Client: The target is a glutaredoxin domain-containing protein from Mesangiospermae.

Target sequence: MDAVTKLASQRAVVVFSKSSCCMSHTINRLFIDLGVNPSVHELDEDPRGREIERALAKLLGRNQAVPAVFIGGKLVGSTDKIMSLHMSGNLVPMLRNAGAMWL

Starting nanobody: QVQLVESGGGLVQAGGSLRLSCAASGITVSDSRLGWYRQAPGKERELVAGIRDDGGSTYYADSVKGRFTISRDNAKNTVYLQMNSLKPEDTAVYYCAARRVSDVYTLYWGQGTQVTVSS

This is the structural model for those sequences.
């Protein structure tokens, strides 16, 4: 089991990020406002960071590997996908189905 | 217009007790899921206690189990957090939060009340 799969399955919401990624802050703030406390993993502070980043870029199908958001252990996407799901009213049901919201 | 107003915070010695209140307007507490979150300086906001609309299902964070009790008074449209055996690590801003059962999308927040526990 690779590092991405193991880390992404440990919490209901996991966000892979870098300290330079301001869009991760926007996503994390949205989750907090919805009553979710995401697990944020900073790749530039992890000795496995380059391995994880390469895996995420492949999974997302692009060079920009962060932010990468996992809900219920499954890759959902990056900022644009999360915002699209939120605006369409589909993010909250996904979070609830993953057990991310007690309220 | 939903409004959640917390009160009852303050300075207390370790081992002491406080009771927080959250008066709700524009939302009916009996039809809502209610919770208390806290945020200590430099830390993430965390759910410490919750109570669901059925009145019987409750949640407590491990760090507060046996010391904190959430309750509500539907007639007063108010939710409470009784905090006993307070420790310095309980120092935080405490926020009331509410979500209507009929609207799973929106979580309403209060402005917060400071709790400071001195040794």
């Amino acid at each position: 089991m690779d590092a991405v799969t193991k880390l992404a399955s440990q919490r209901a919401v996991v966000v892979f990020s870098k300290s330079s990624c301001c869009m991760s802050h926007t996503i994390n703030r949205l989750f907090i406002d919805l009553g979710v406390n995401p697990s944020v993993h900073e790749l530039d502070e992890d000795p496995r960071g380059r391995e994880i980043e390469r895996a995420l870029a492949k999974l997302l199908g692009r060079n920009q590997a962060v932010p990468a958001v996992f809900i219920g252990g499954k890759l959902v996407g990056s900022t644009d996908k999360i915002m699209s799901l939120h605006m369409s009213g589909n993010l909250v049901p996904m979070l609830r189905n993953a057990g991310a919201m007690w309220l | 217009q939903v409004q959640l107003v917390e009160s009852g915070g303050g300075l207390v010695q370790a081992g002491g007790s406080l009771r927080l209140s959250c008066a709700a307007s524009g939302i009916t507490v009996s039809d809502s899921r209610l919770g208390w979150y806290r945020q200590a300086p430099g830390k993430e906001r965390e759910l410490v206690a919750g109570i669901r609309d059925d009145g019987g299902s409750t949640y407590y964070a491990d760090s507060v189990k046996g010391r904190f009790t959430i309750s509500r008074d539907n007639a007063k449209n108010t939710v409470y957090l009784q905090m006993n055996s307070l420790k310095p690590e309980d120092t935080a801003v405490y926020y009331c939060a509410a979500r209507r059962v009929s609207d799973v999308y929106t979580l309403y927040w209060g402005q917060g009340t400071q709790v400071t526990v001195s040794s």

Consultant: All the structures and outcomes here are computed predictions, plausible but not confirmed by measurement.

Client: Numbering sequentially along each chain, the first step is V104H in the binder's CDR3. What happens?

Consultant: V104 rests against target R96. With histidine, the design is predicted to bind better and becomes the parent on which changes are made. H104 meets target G89 and P93, while in the framework E44 gains a salt bridge to target R11 and R45 a backbone hydrogen bond to target N37. The ring may favor a different seating of the whole nanobody.

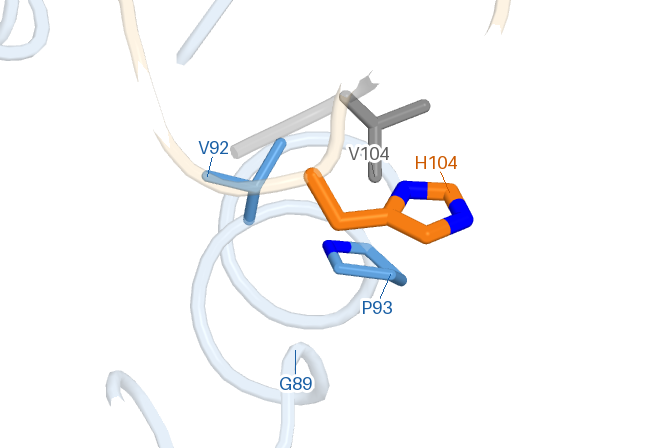
V104H near target G89, V92 and P93, with the old side chain gray, the new one orange and target residues blue. Dashes in these pictures mark polar contacts in a single prediction; the discussion ignores those that don't recur across predictions.

Client: What about R33F in CDR1?

Consultant: R33 lies against target L103, near the like charge of target R96. The variant is far inferior by the score, with no reliable placement on the target. Whatever arginine contributes apparently outweighs any repulsion.

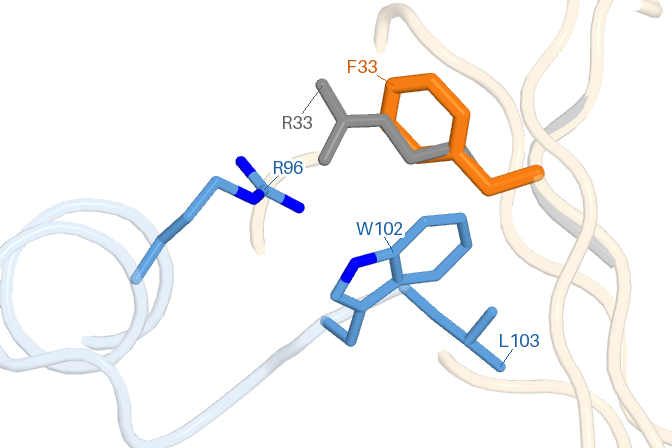
R33F overlaid on the parent's pose, with target R96, W102 and L103.

Client: And R52F with S57V in CDR2?

Consultant: R52 presses on target W102 and hydrogen-bonds to its backbone, while S57 only grazes it. The pair is predicted to bind much worse, and no convincing complex emerges. Phenylalanine cannot supply that bond, a plausible cause, though valine may contribute.

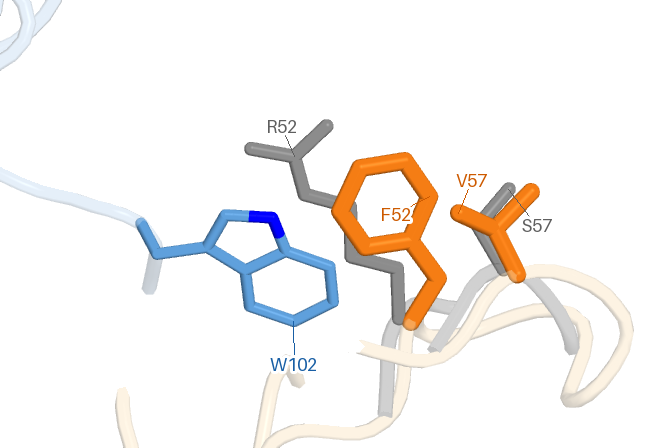
R52F and S57V overlaid on the parent's pose beside target W102.

Client: How does G35Y in CDR1 fare with R99F in CDR3?

Consultant: Binder G35 brushes target L103. R99 hydrogen-bonds to the backbones of target L34 and L103, touches target M101 and sits near target R96. By the score, this step is far inferior, and its binding geometry is uncertain. Lost hydrogen bonds or crowding where glycine left room could be responsible.

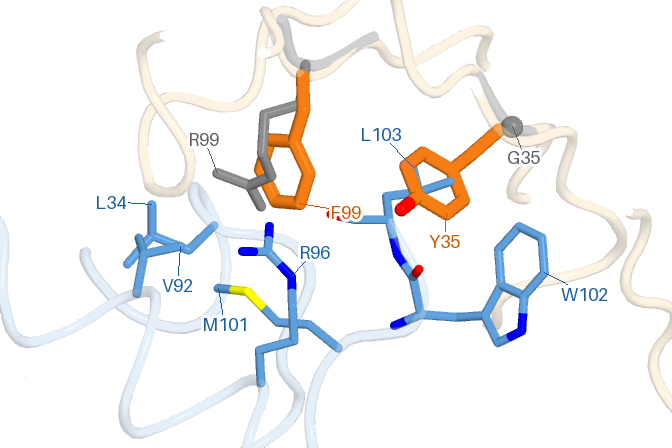
G35Y and R99F overlaid on the parent's pose, near target L34, R96, M101 and L103.

Client: What do S57E and H104T do together?

Consultant: S57 skims target W102, and H104 covers target G89 and P93. The result is predicted to bind worse. E57 now leans on W102 and T104 makes a backbone hydrogen bond with target R96, but binder E44 loses its salt bridge. The new contacts seem not to repay the losses, though neither change is isolated.

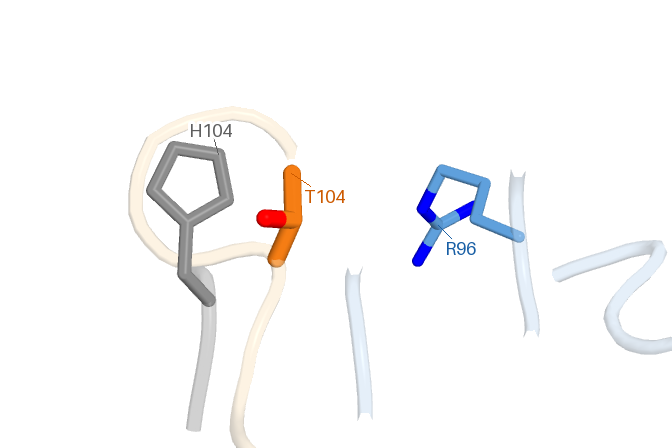
H104T beside target R96, with the parent overlaid on the new pose.

Client: Suppose S57T comes with R99S?

Consultant: S57 has little contact with target W102, whereas R99 bonds to the target backbone at L34 and L103. This variant is far inferior by the score and has no dependable pose. Serine is probably too short to replace arginine's bonds, although the pairing leaves that unproven.

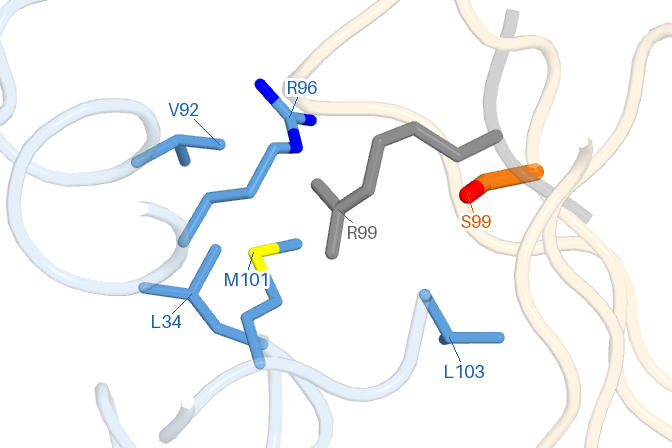
R99S with target L34, R96, M101 and L103.

Client: What follows from Y59I in CDR2 and L107I in CDR3?

Consultant: Y59 sits against target W102, and L107 against target L34. Predicted binding is much worse, with no trustworthy arrangement of the partners. Isoleucine is hydrophobic, but it lacks tyrosine's flat ring and branches earlier than leucine, so shape may matter at either site.

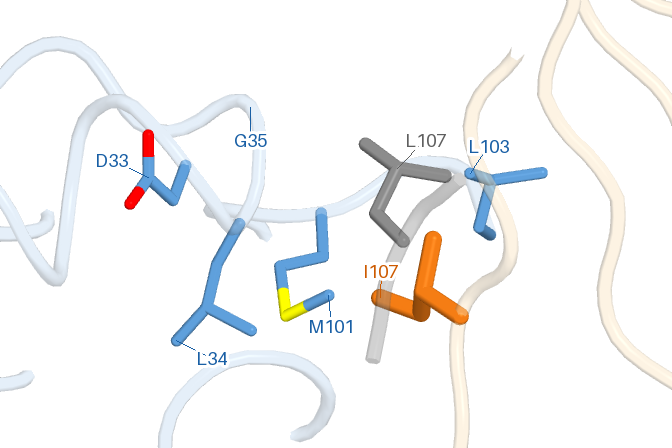
L107I among target D33, L34, G35, M101 and L103.

Client: How about R33K?

Consultant: R33 is the arginine lying on target L103 near target R96. Lysine is inferior by the score. It keeps both neighbors, yet binder R45 loses its bond to target N37, and binder R99 and H104 lose target M101 and G89, respectively. Since phenylalanine also fares poorly, arginine's particular reach and broad charged tip may be what fits.

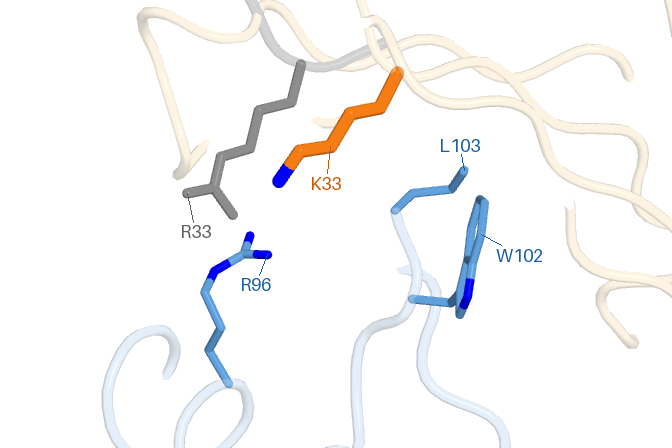
R33K with target R96, W102 and L103.

Client: What does Y59W do?

Consultant: The tyrosine ring contacts target W102. With tryptophan, the design is predicted to bind far worse. W59 still meets W102, but binder E44 and R45 lose their hold on target R11 and N37. Perhaps the larger ring shifts the nanobody at the framework's expense.

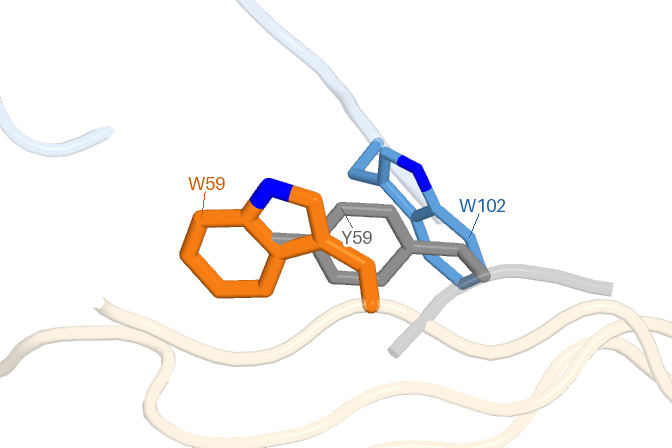
Y59W beside target W102.

Client: And R52Y together with Y105L in CDR3?

Consultant: R52 holds target W102 through packing and a backbone bond, and Y105 spreads across target H86, M87, S88 and G89. The combination is far inferior by the score, leaving the pose unresolved. Tyrosine may not reproduce arginine's bond, and leucine may cover less surface; their effects cannot be separated.

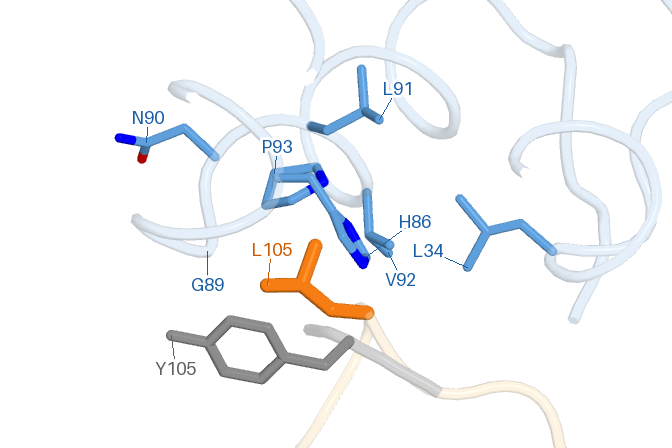
Y105L overlaid on the parent's pose, near target H86, G89 and V92.

Client: What happens with R33K plus L34I in the binder's CDR1?

Consultant: R33 rests on target L103, which binder L34 hardly reaches. This step is predicted to bind much worse. Both replacements keep those local contacts, but binder H104 leaves target G89 and P93, and binder R99 leaves target M101. The drop exceeds that of R33K alone, suggesting that isoleucine adds a cost alongside lysine.

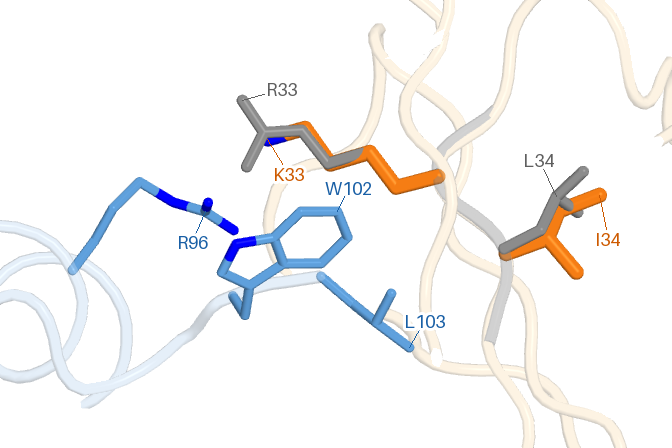
R33K and L34I near target R96, W102 and L103, with the parent overlaid on the new pose.

Client: How does Y105T compare?

Consultant: Y105 spans the target stretch from H86 to G89. By the score, threonine is inferior. It retains only G89, which binder H104 no longer touches. A small side chain apparently cannot cover this patch as the ring does.

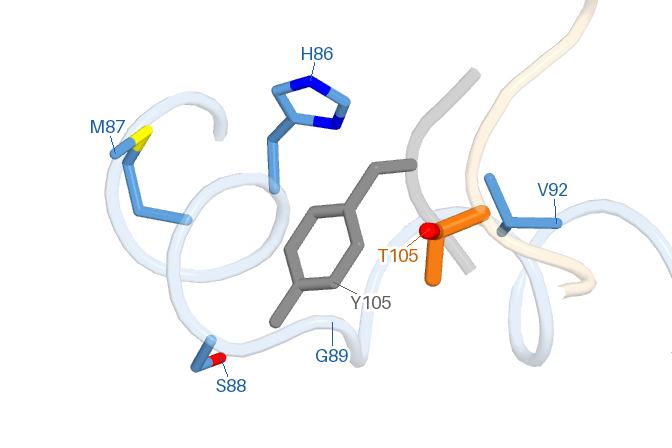
Y105T with target H86, M87, S88, G89 and V92.

Client: What about S102D and H104V, both in CDR3?

Consultant: S102 has no lasting target contact, while H104 lies on target G89 and P93. Predicted binding is worse. D102 finds no steady partner, V104 merely grazes target V92 and R96, and binder R45 loses its bond to target N37. Undoing the first step probably explains the decline, though aspartate may share in it.

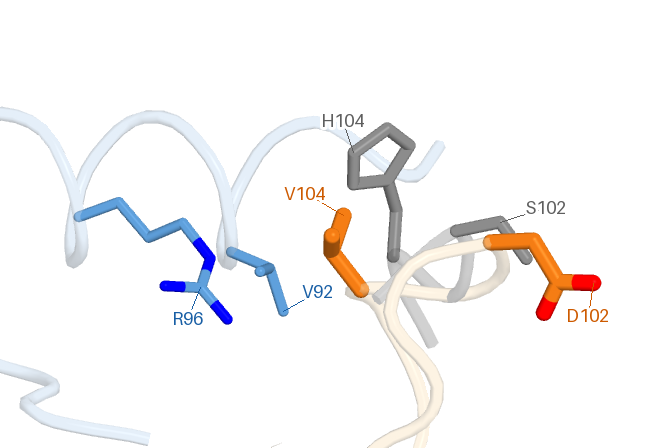
S102D and H104V with target V92 and R96, the parent overlaid on the new pose.

Client: And S57W by itself?

Consultant: S57 sits at the fringe of target W102. Tryptophan is far inferior by the score and yields no credible docking. Its bulk may disturb CDR2, but there are no dependable contacts to explain the result.

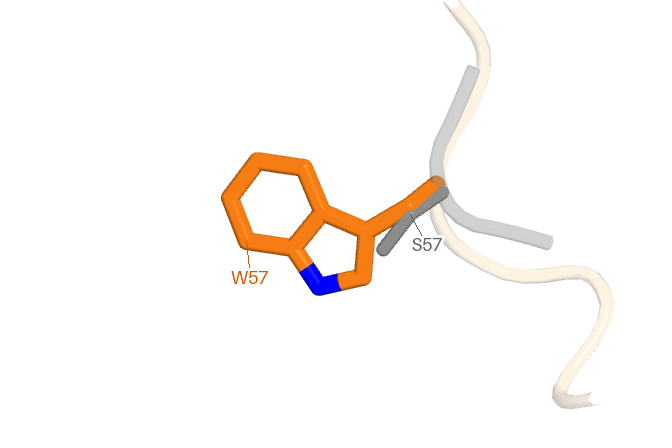
S57W overlaid on the parent's pose, with no target residue close enough to draw.

Client: What comes of the binder change L34Y?

Consultant: That leucine only brushes target L103. The variant is predicted to bind far worse. Y34 is just as marginal a contact, while binder E44 and R45 disengage from target R11 and N37. This position usually points into a nanobody's core, so a large ring might distort the binding face from within.

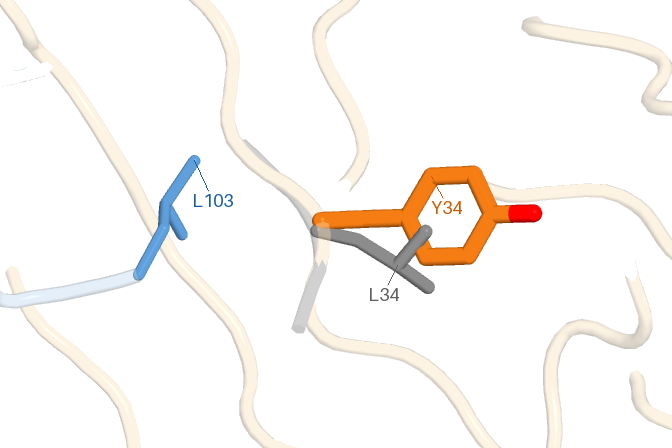
L34Y near target L103, with the parent overlaid on the new pose.

Client: How do S57T and S102Y fare together?

Consultant: S57 lightly touches target W102, and S102 has no steady partner. The pair is superior by the score and becomes the parent, retaining H104. T57 still only grazes W102, Y102 makes no lasting contact, and binder R99 and Y105 lose target M101 and S88, respectively. The contacts do not explain the gain, and neither change can take the credit alone.

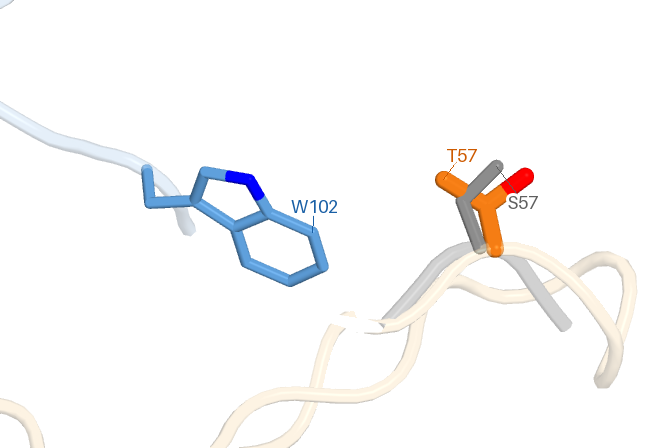
S57T beside target W102.

Client: What about T58I in CDR2 with D103Y in CDR3?

Consultant: T58 skims target W102, and D103 skims target V92. Against the new parent, this design is predicted to bind much worse. I58 stays peripheral and Y103 has no stable contact, while binder E44 loses its salt bridge and binder H104 leaves target G89 and P93. Either original residue may help shape its loop.

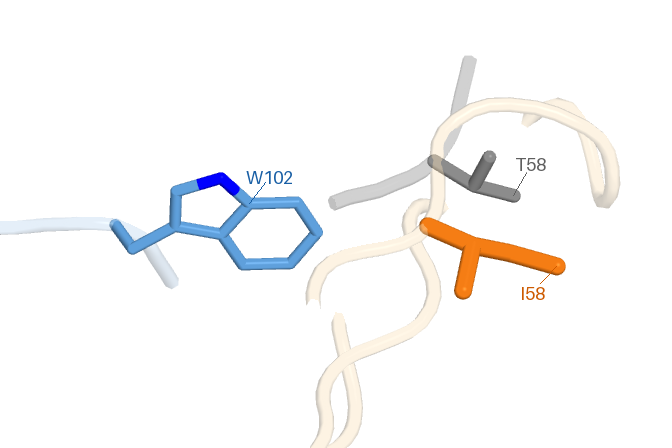
T58I beside target W102.

Client: And binder L34I alone?

Consultant: The leucine scarcely reaches target L103. The variant is about level by the score, so the parent stays. Isoleucine makes the same faint contact. Its similar size seems tolerable here, so the earlier large drop may reflect its pairing with R33K, although the parent also differs.

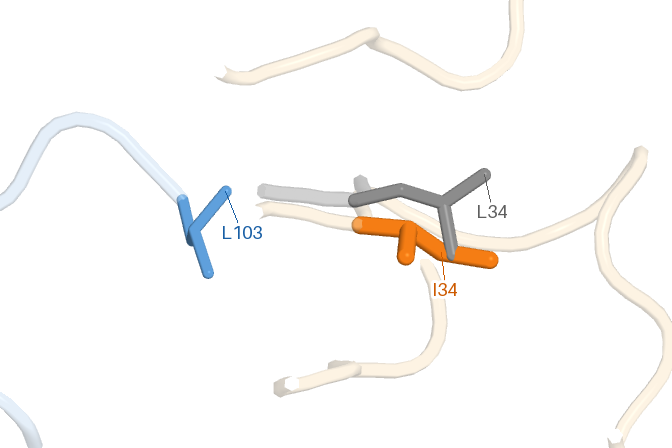
L34I beside target L103.

Client: Which design is best overall?

Consultant: The one carrying S57T, S102Y and V104H. It is predicted to bind far better than the starting nanobody, with moderate confidence in the modelled interface.

Final sequence: QVQLVESGGGLVQAGGSLRLSCAASGITVSDSRLGWYRQAPGKERELVAGIRDDGGTTYYADSVKGRFTISRDNAKNTVYLQMNSLKPEDTAVYYCAARRVYDHYTLYWGQGTQVTVSS

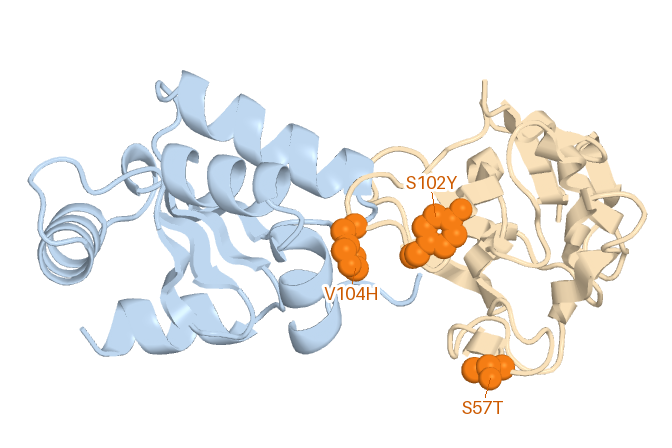
The final complex, with the target pale blue, the binder pale orange and the side chains from S57T, S102Y and V104H as orange spheres.

Client: So what does this target want from a binder?

Consultant: The predictions favor enclosing the target's terminal W102 and L103. Binder L47, R52 and Y59 surround the tryptophan, while R33, Y37 and L107 meet the leucine. Arginine is favored at binder position 33, and apparently at 52 and 99, where its long side chain can hydrogen-bond to the target backbone.

In CDR3, the predictions favor rings: H104 on target G89 and P93, and Y105 across target H86, M87 and G89, with hydrogen bonds to the backbone of the latter two. Binder L107 adds hydrophobic contact with target L34. The framework takes part too, with acidic E44 paired to target R11, R45 bonded to target N37 and W109 to the backbone of target D33. Binder T57 and Y102 are favored as a pair, for unclear reasons.

On the binder, the predictions argue against replacing an arginine merely because a like charge is near, shrinking the rings at 104 and 105, or adding much bulk at 34, 57 or 59. A change that preserves its own contact can still cost others across the interface.